Designing a Minibinder Against Dihydrofolate Reductase

Dihydrofolate reductase is the enzyme that reduces dihydrofolate to tetrahydrofolate. The site considered here combined a helix bearing hydrophobic and basic side chains with neighboring loops containing glycine, proline and arginine.

Target sequence: MKPTNGWRFGKLRCSAILAAMNQTPLPLAMIAALAQNRVIGLDNRMPWHLPADLKHFKAMTLGKPIIMGRKTWDSLGRPLPGRLNLVVSRQADLQLDGAETFTDLDAALVRAEQWAREQGVDELMLIGGAQLYAQALGQAQRLYLTRIDAAPEGDAFFPAFDEAEWQCVESQPHPAEGEAPAYRFETWQKQR

The starting binder, 88 residues long: MSSKELEEVAKKLVEEALKHLDTEEGREIFMAAEKVQVFADEESAESAKIYIKYLKLAADSAEKKGEDKLAILTRRLVRALEEFVASQ

Backbone model:
Amino acid sequence: MKPTNGWRFGKLRCSAILAAMNQTPLPLAMIAALAQNRVIGLDNRMPWHLPADLKHFKAMTLGKPIIMGRKTWDSLGRPLPGRLNLVVSRQADLQLDGAETFTDLDAALVRAEQWAREQGVDELMLIGGAQLYAQALGQAQRLYLTRIDAAPEGDAFFPAFDEAEWQCVESQPHPAEGEAPAYRFETWQKQR
Amino acid sequence: MSSKELEEVAKKLVEEALKHLDTEEGREIFMAAEKVQVFADEESAESAKIYIKYLKLAADSAEKKGEDKLAILTRRLVRALEEFVASQ
């Protein structure tokens, strides 16, 4: 197979390609940290410093394909080891050391699915940012949310979702410590 | 260089970098140091070399602006990352 950064599928939806191969899609999860006002970022960074959340992110993404936009890739500053790094950007000739690039989300999802099946991994992980969360919300089966008890100014937001369509299956609260705000780790499952 | 030692060097830089988020180099240093601190046990030579490149430039910028403690701690992390790379 030629190394083509995944552009060969064009406008075909991941579900259509998988149906032609007689397969069902692996679940897509989204992971995000958001404030009470749904802020996830300001000036291309998170407006909080919470090492426990970054450790949680590390644990939840390890071994999985991770899908992200260009701004999220830039904020990481390097590829995350032990994960397949997939970057969605409209820039067609983009080459990023340690990542595979795609011009649309569905192409990245097809590649993520293929890799996950080869590795025996049962979940695809979208890690941001705001535009990709909004695009993928209707396809997502799980949400891993860190709810931060703060309401900072921000310019990037997690999409509103109808909690009646989701079930919170796990919640782990953590109290405020010093200047760090209280937060909780939540897991949400899409209801049928 | 153990992942615990790398983590501790990065932690001290994070604490100083938090005082410098009003500058581009301060933000770059903070973001890199935070990732090194948390991901120390997953660090690879290829990824470490990327941070070494960024951090050397950022330390030079900090020094030119008179942010001497930031520059010193940043270069300390660079040295730790270089030792990590050499041990792989």

At the outset, the binder's second helix lay against target His49, Leu54 and Lys58, while its third helix met Gly77 and Arg78. Each step modified the incumbent, the best design so far, and was judged against it. All structures and binding effects below were computed, not measured in experiments.

1. A32R/E43F was predicted to be beneficial and became the incumbent. Binder Phe43 packed against target Arg78, replacing a salt bridge, and binder Glu42 took up pairing with that arginine. The binder's new Arg32 grazed target Gly77, where alanine had made no lasting contact. An aromatic ring can suit arginine's flat face, but either substitution could have supplied the gain.

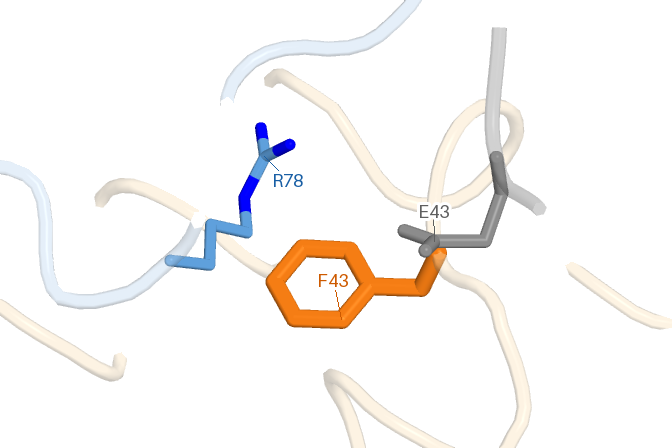
E43F beside target Arg78, with the old side chain in gray, the new one in orange and the target in blue. Throughout, dashed lines are the polar contacts of just the one model drawn; the description keeps to bonds found in a majority of the models.

2. R27F/R32K/V38D/F39M was computed to be strongly unfavorable, and the variant could not be placed reliably on the target. Binder Val38 and Phe39 had both rested on target Leu54, so adding a charge and removing a ring there may have spoiled a hydrophobic patch.

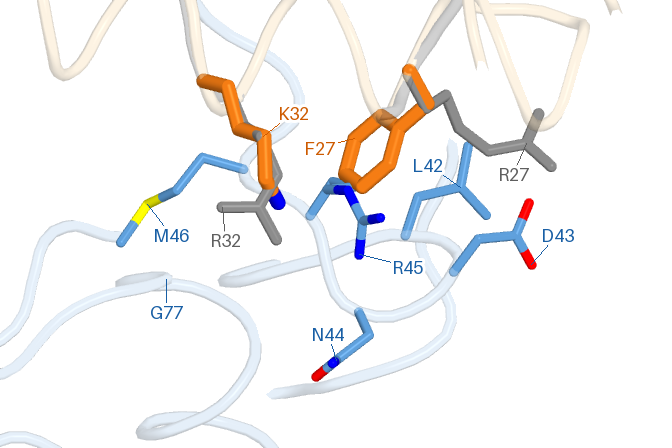
R27F and R32K overlaid on the incumbent's pose, near target residues including Arg45 and Gly77.

3. V38I was predicted to boost binding and was carried forward. Isoleucine kept valine's contacts with target Pro51, Leu54 and Lys55, and its backbone accepted a hydrogen bond from Lys58. Binder Asp41 replaced Glu42 as that lysine's salt-bridge partner, suggesting a small adjustment in how the helix sat.

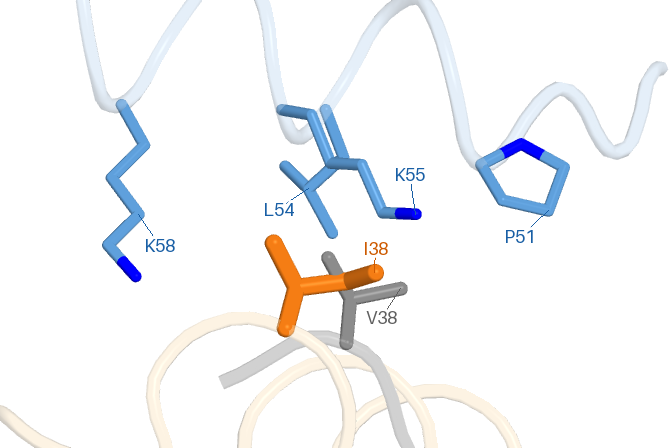
V38I among target Pro51, Leu54, Lys55 and Lys58.

4. F43M was predicted to be deleterious and was set aside. Phenylalanine had leaned on target Arg78, whereas methionine found no stable partner. A flexible chain was probably a poor replacement for a broad, rigid ring in this binder loop.

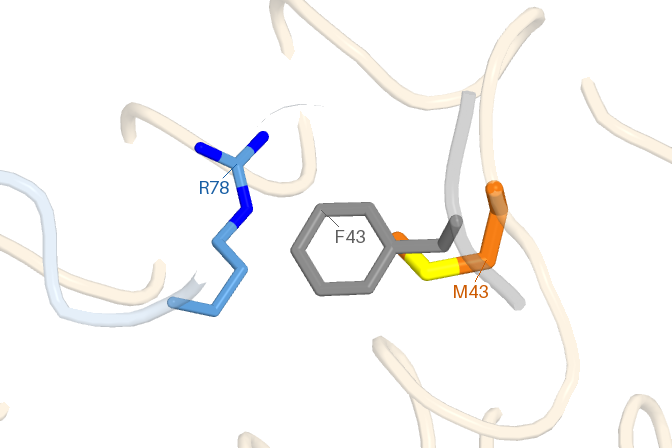
F43M next to target Arg78.

5. K35I, computed to be favorable, gave the next incumbent. Lysine at this second-helix position had only brushed target Leu54, Ser75 and Leu76, while isoleucine packed against Leu80. A branched hydrocarbon likely suited these leucine-rich surroundings better than a charged side chain.

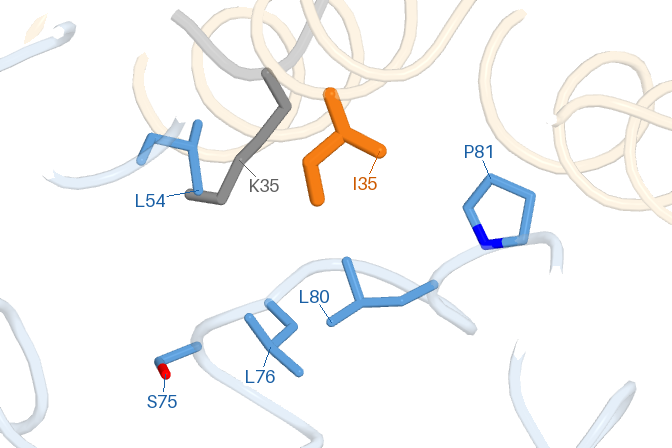
K35I with target Leu54, Ser75, Leu76, Leu80 and Pro81.

6. F30H/R32H was predicted to be neutral, so the incumbent stayed. Binder His30 retained little of phenylalanine's contact with target His49. Binder His32 gave up a hydrogen bond to the target's Gly77 backbone but removed a positive charge near Arg78, which paired with binder Glu28. Gains and losses may have canceled.

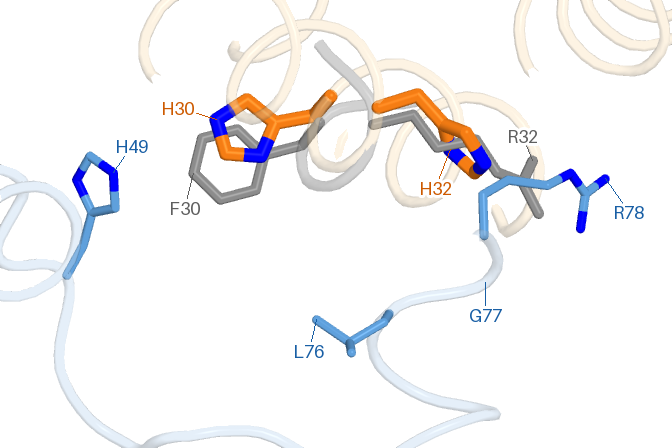
R32H and F30H with target His49, Leu76, Gly77 and Arg78.

7. E34H/D41Y was predicted to diminish binding sharply. Binder Glu34 had hydrogen-bonded to target His49, whereas histidine only packed against Pro51 and Leu54. Binder Tyr41 offered nothing in place of aspartate's salt bridge to target Lys58, and binder Glu42 switched to that lysine from target Arg83. Removing two acids beside a basic surface plausibly hurt.

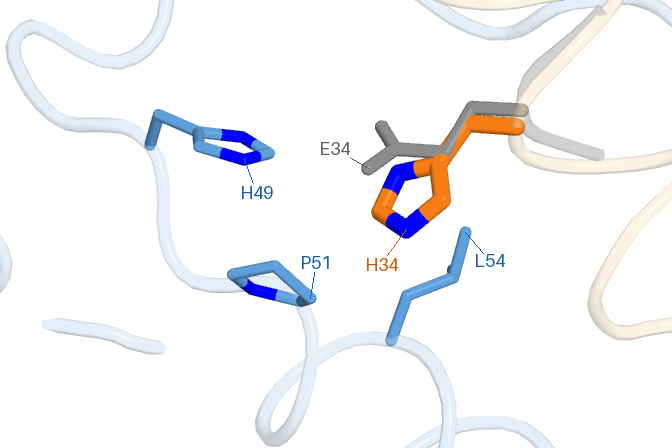
E34H near target His49, Pro51 and Leu54.

8. R32M/F39A/I50V/Y54I was computed to be highly unfavorable and yielded no dependable model of the complex. Binder Phe39 had nestled among target Leu54, Lys58, Leu80, Pro81 and Arg83, a space alanine could hardly fill. The other substitutions also altered side chains touching target Gly77, Pro79 and Asp97, so the cause remained uncertain.

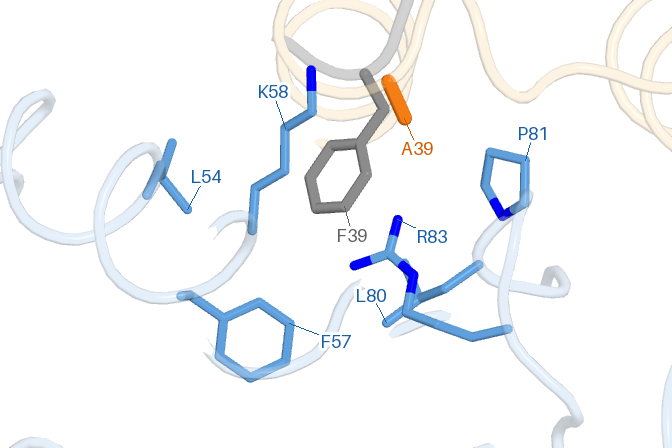
F39A amid target Leu54, Phe57, Lys58, Leu80, Pro81 and Arg83.

9. M31S was predicted to be severely deleterious, leaving the binder's placement unresolved. Met31, on the binder's second helix, had packed against target Leu76. Serine is short and polar, and presumably could not cover that hydrophobic surface.

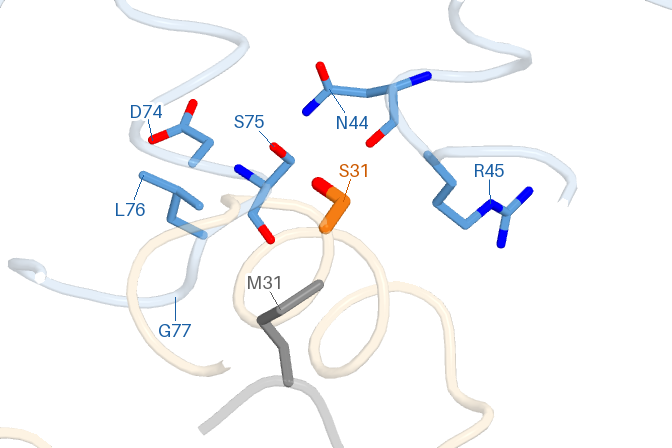
M31S superimposed on the incumbent's pose, near target residues including Ser75, Leu76 and Gly77.

10. F30L/I35P/D41A/E42D was predicted to diminish binding greatly, and no trustworthy bound arrangement emerged. Proline may have distorted the binder's second helix where Ile35 had met target Leu80. The acids that paired with target Lys58 and Arg83 were also removed and shortened, respectively.

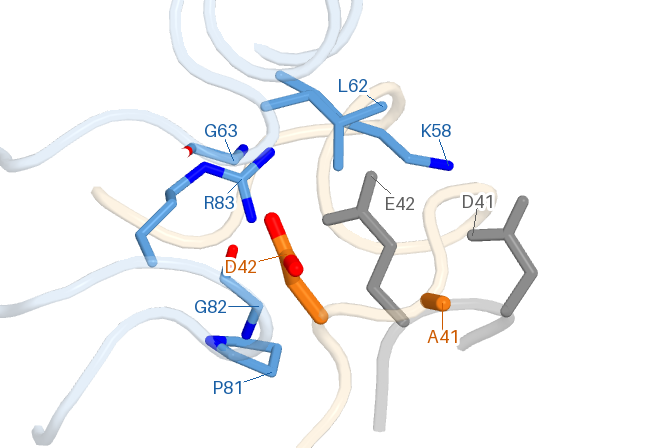
E42D and D41A laid onto the incumbent's pose, near target residues including Lys58, Leu62 and Arg83.

11. L21Y/E34Q/I38V/S47T was computed to be strongly favorable and took over as incumbent. Binder Thr47 packed against target Pro81, which serine had only skimmed, and binder Tyr21 lightly touched target Arg45. Binder Gln34 stayed on target Leu54 without the hydrogen bond to His49, while binder Val38 preserved isoleucine's contacts. Elsewhere, packing on target His49 disappeared, and binder Glu28 and Arg32 gained polar contacts with target Arg78. Closer engagement of that loop may explain the gain, though no single substitution could be credited, including the return to valine.

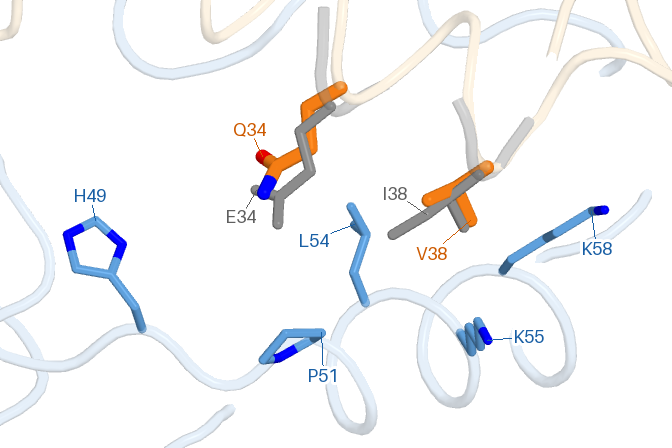
I38V and E34Q with target His49, Pro51, Leu54, Lys55 and Lys58.

12. F43V was predicted to be deleterious and was not kept. Both side chains packed against target Pro81, so the contacts alone did not explain the loss. Together with the methionine variant, it suggested a preference for a large ring here.

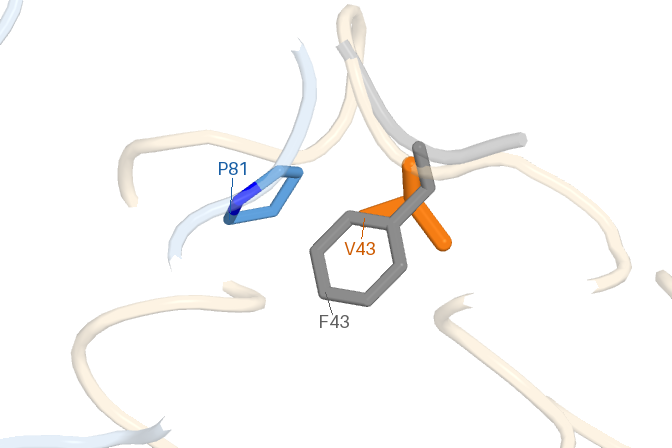
F43V beside target Pro81.

13. Y51L was predicted to diminish binding steeply. Tyr51, on the binder's third helix, had hydrogen-bonded to the backbone of target Gly77, Arg78 and Pro79 while packing against the latter two. Leucine merely grazed Gly77. Exposed loop backbone offers polar partners, and tyrosine probably suited it by combining a hydroxyl with a flat packing surface.

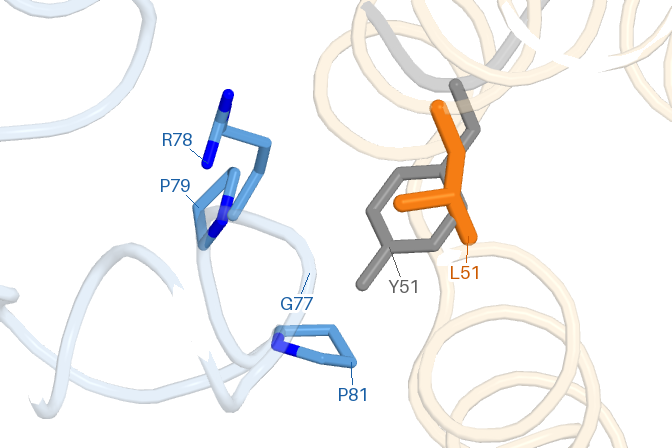
Y51L against target Gly77, Arg78, Pro79 and Pro81.

14. L18T/D41E/T47I/I50D was computed to be very unfavorable, with no credible docked structure. Binder Ile50 had lain against target Pro79 and Asp97, so aspartate there may have exchanged packing for charge repulsion. Changes to the binder's partners for target Lys58 and Pro81 could also have contributed.

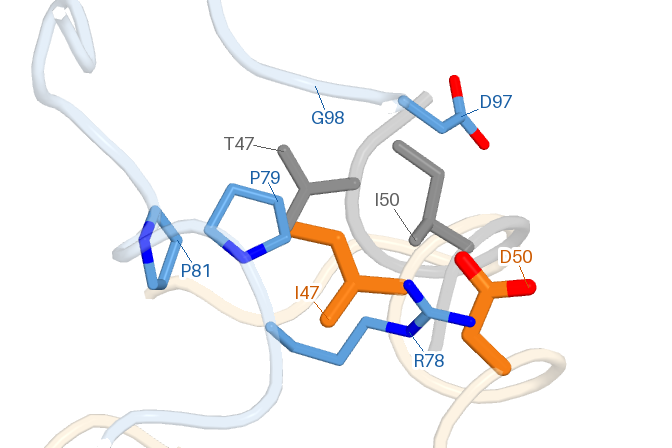
I50D and T47I with target Arg78, Pro79, Pro81, Asp97 and Gly98.

15. E28A/K53Y was predicted to be deleterious, and the incumbent stood. Binder Glu28 had formed a salt bridge with target Arg78, as had binder Lys53 with target Asp97. Neither replacement held a contact, which pointed to lost charge pairing without showing which pair mattered more.

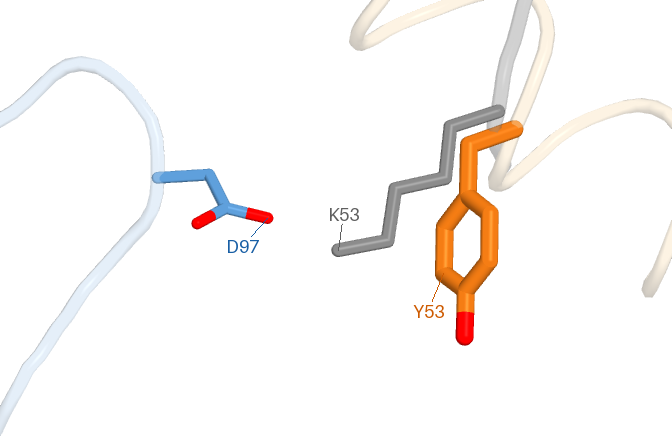
K53Y near target Asp97.

16. R27L/I35F/E42R/F43H was computed to be highly unfavorable, and its binding geometry was left undetermined. Binder Glu42 had sat by target Lys58 and Arg83, where arginine would likely be repelled. Phenylalanine may also have crowded the space binder Ile35 filled against target Leu80 and Pro81.

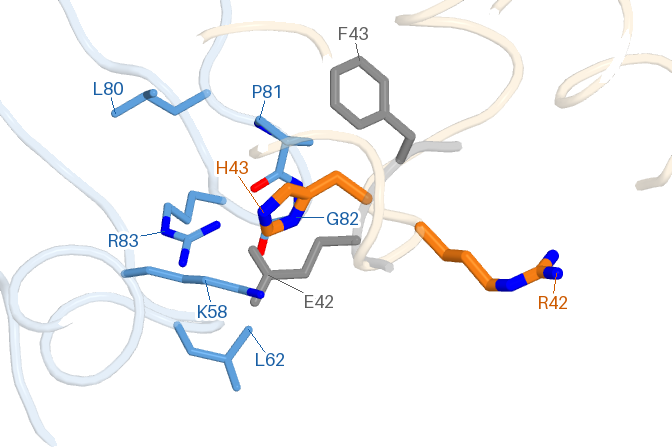
E42R and F43H overlaid on the incumbent's pose, near target residues including Lys58, Pro81 and Arg83.

17. E28Q was predicted to diminish binding and was dropped. Glutamine lost the salt bridge to target Arg78 and only brushed Asp74. Because it has nearly the shape of glutamate, the result suggested that the negative charge itself was useful.

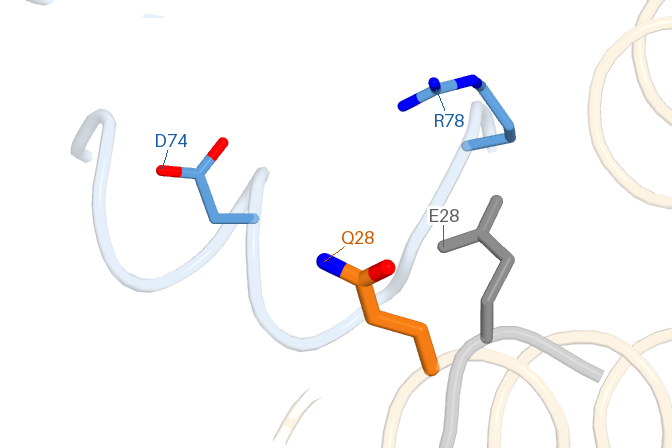
E28Q with target Asp74 and Arg78.

The best design overall came from step 11 and carried L21Y/A32R/E34Q/K35I/E43F/S47T relative to the start. It was predicted to bind far better than the starting binder, with a confidently modeled interface.

Final sequence: MSSKELEEVAKKLVEEALKHYDTEEGREIFMRAQIVQVFADEFSAETAKIYIKYLKLAADSAEKKGEDKLAILTRRLVRALEEFVASQ

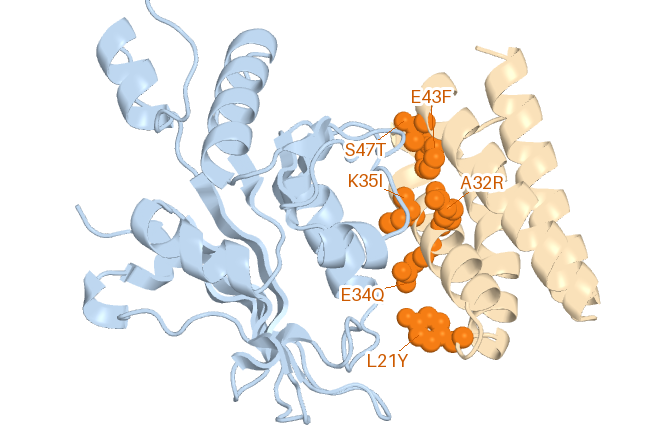
The final complex, with the target in pale blue, the binder in pale orange and side chains that differ from the start as orange spheres.

The predictions favored a hydrophobic face on the binder's second helix: Met31 against target Leu76, Ile35 against target Leu80, and Phe39 with valine or isoleucine at position 38 over target Leu54. The target loop from Gly77 to Pro81 was best served by binder Tyr51 bonding to its backbone and Phe43 resting on Pro81. Single substitutions supported the choices at binder positions 31, 35, 43 and 51, whereas the evidence for Phe39, Thr47 and Ile50 came from combined changes.

Around that core, the models preferred complementary charges, with binder Glu28, Asp41, Glu42 and Lys53 facing target Arg78, Lys58, Arg83 and Asp97, respectively, though only Glu28 was tested alone. Packing on target His49 appeared dispensable. The predictions argued against a small polar residue at binder position 31, losing the rings at 43 or 51, and neutralizing Glu28. More tentatively, they disfavored acids at 38 or 50, a positive charge at 42, and proline within the second helix.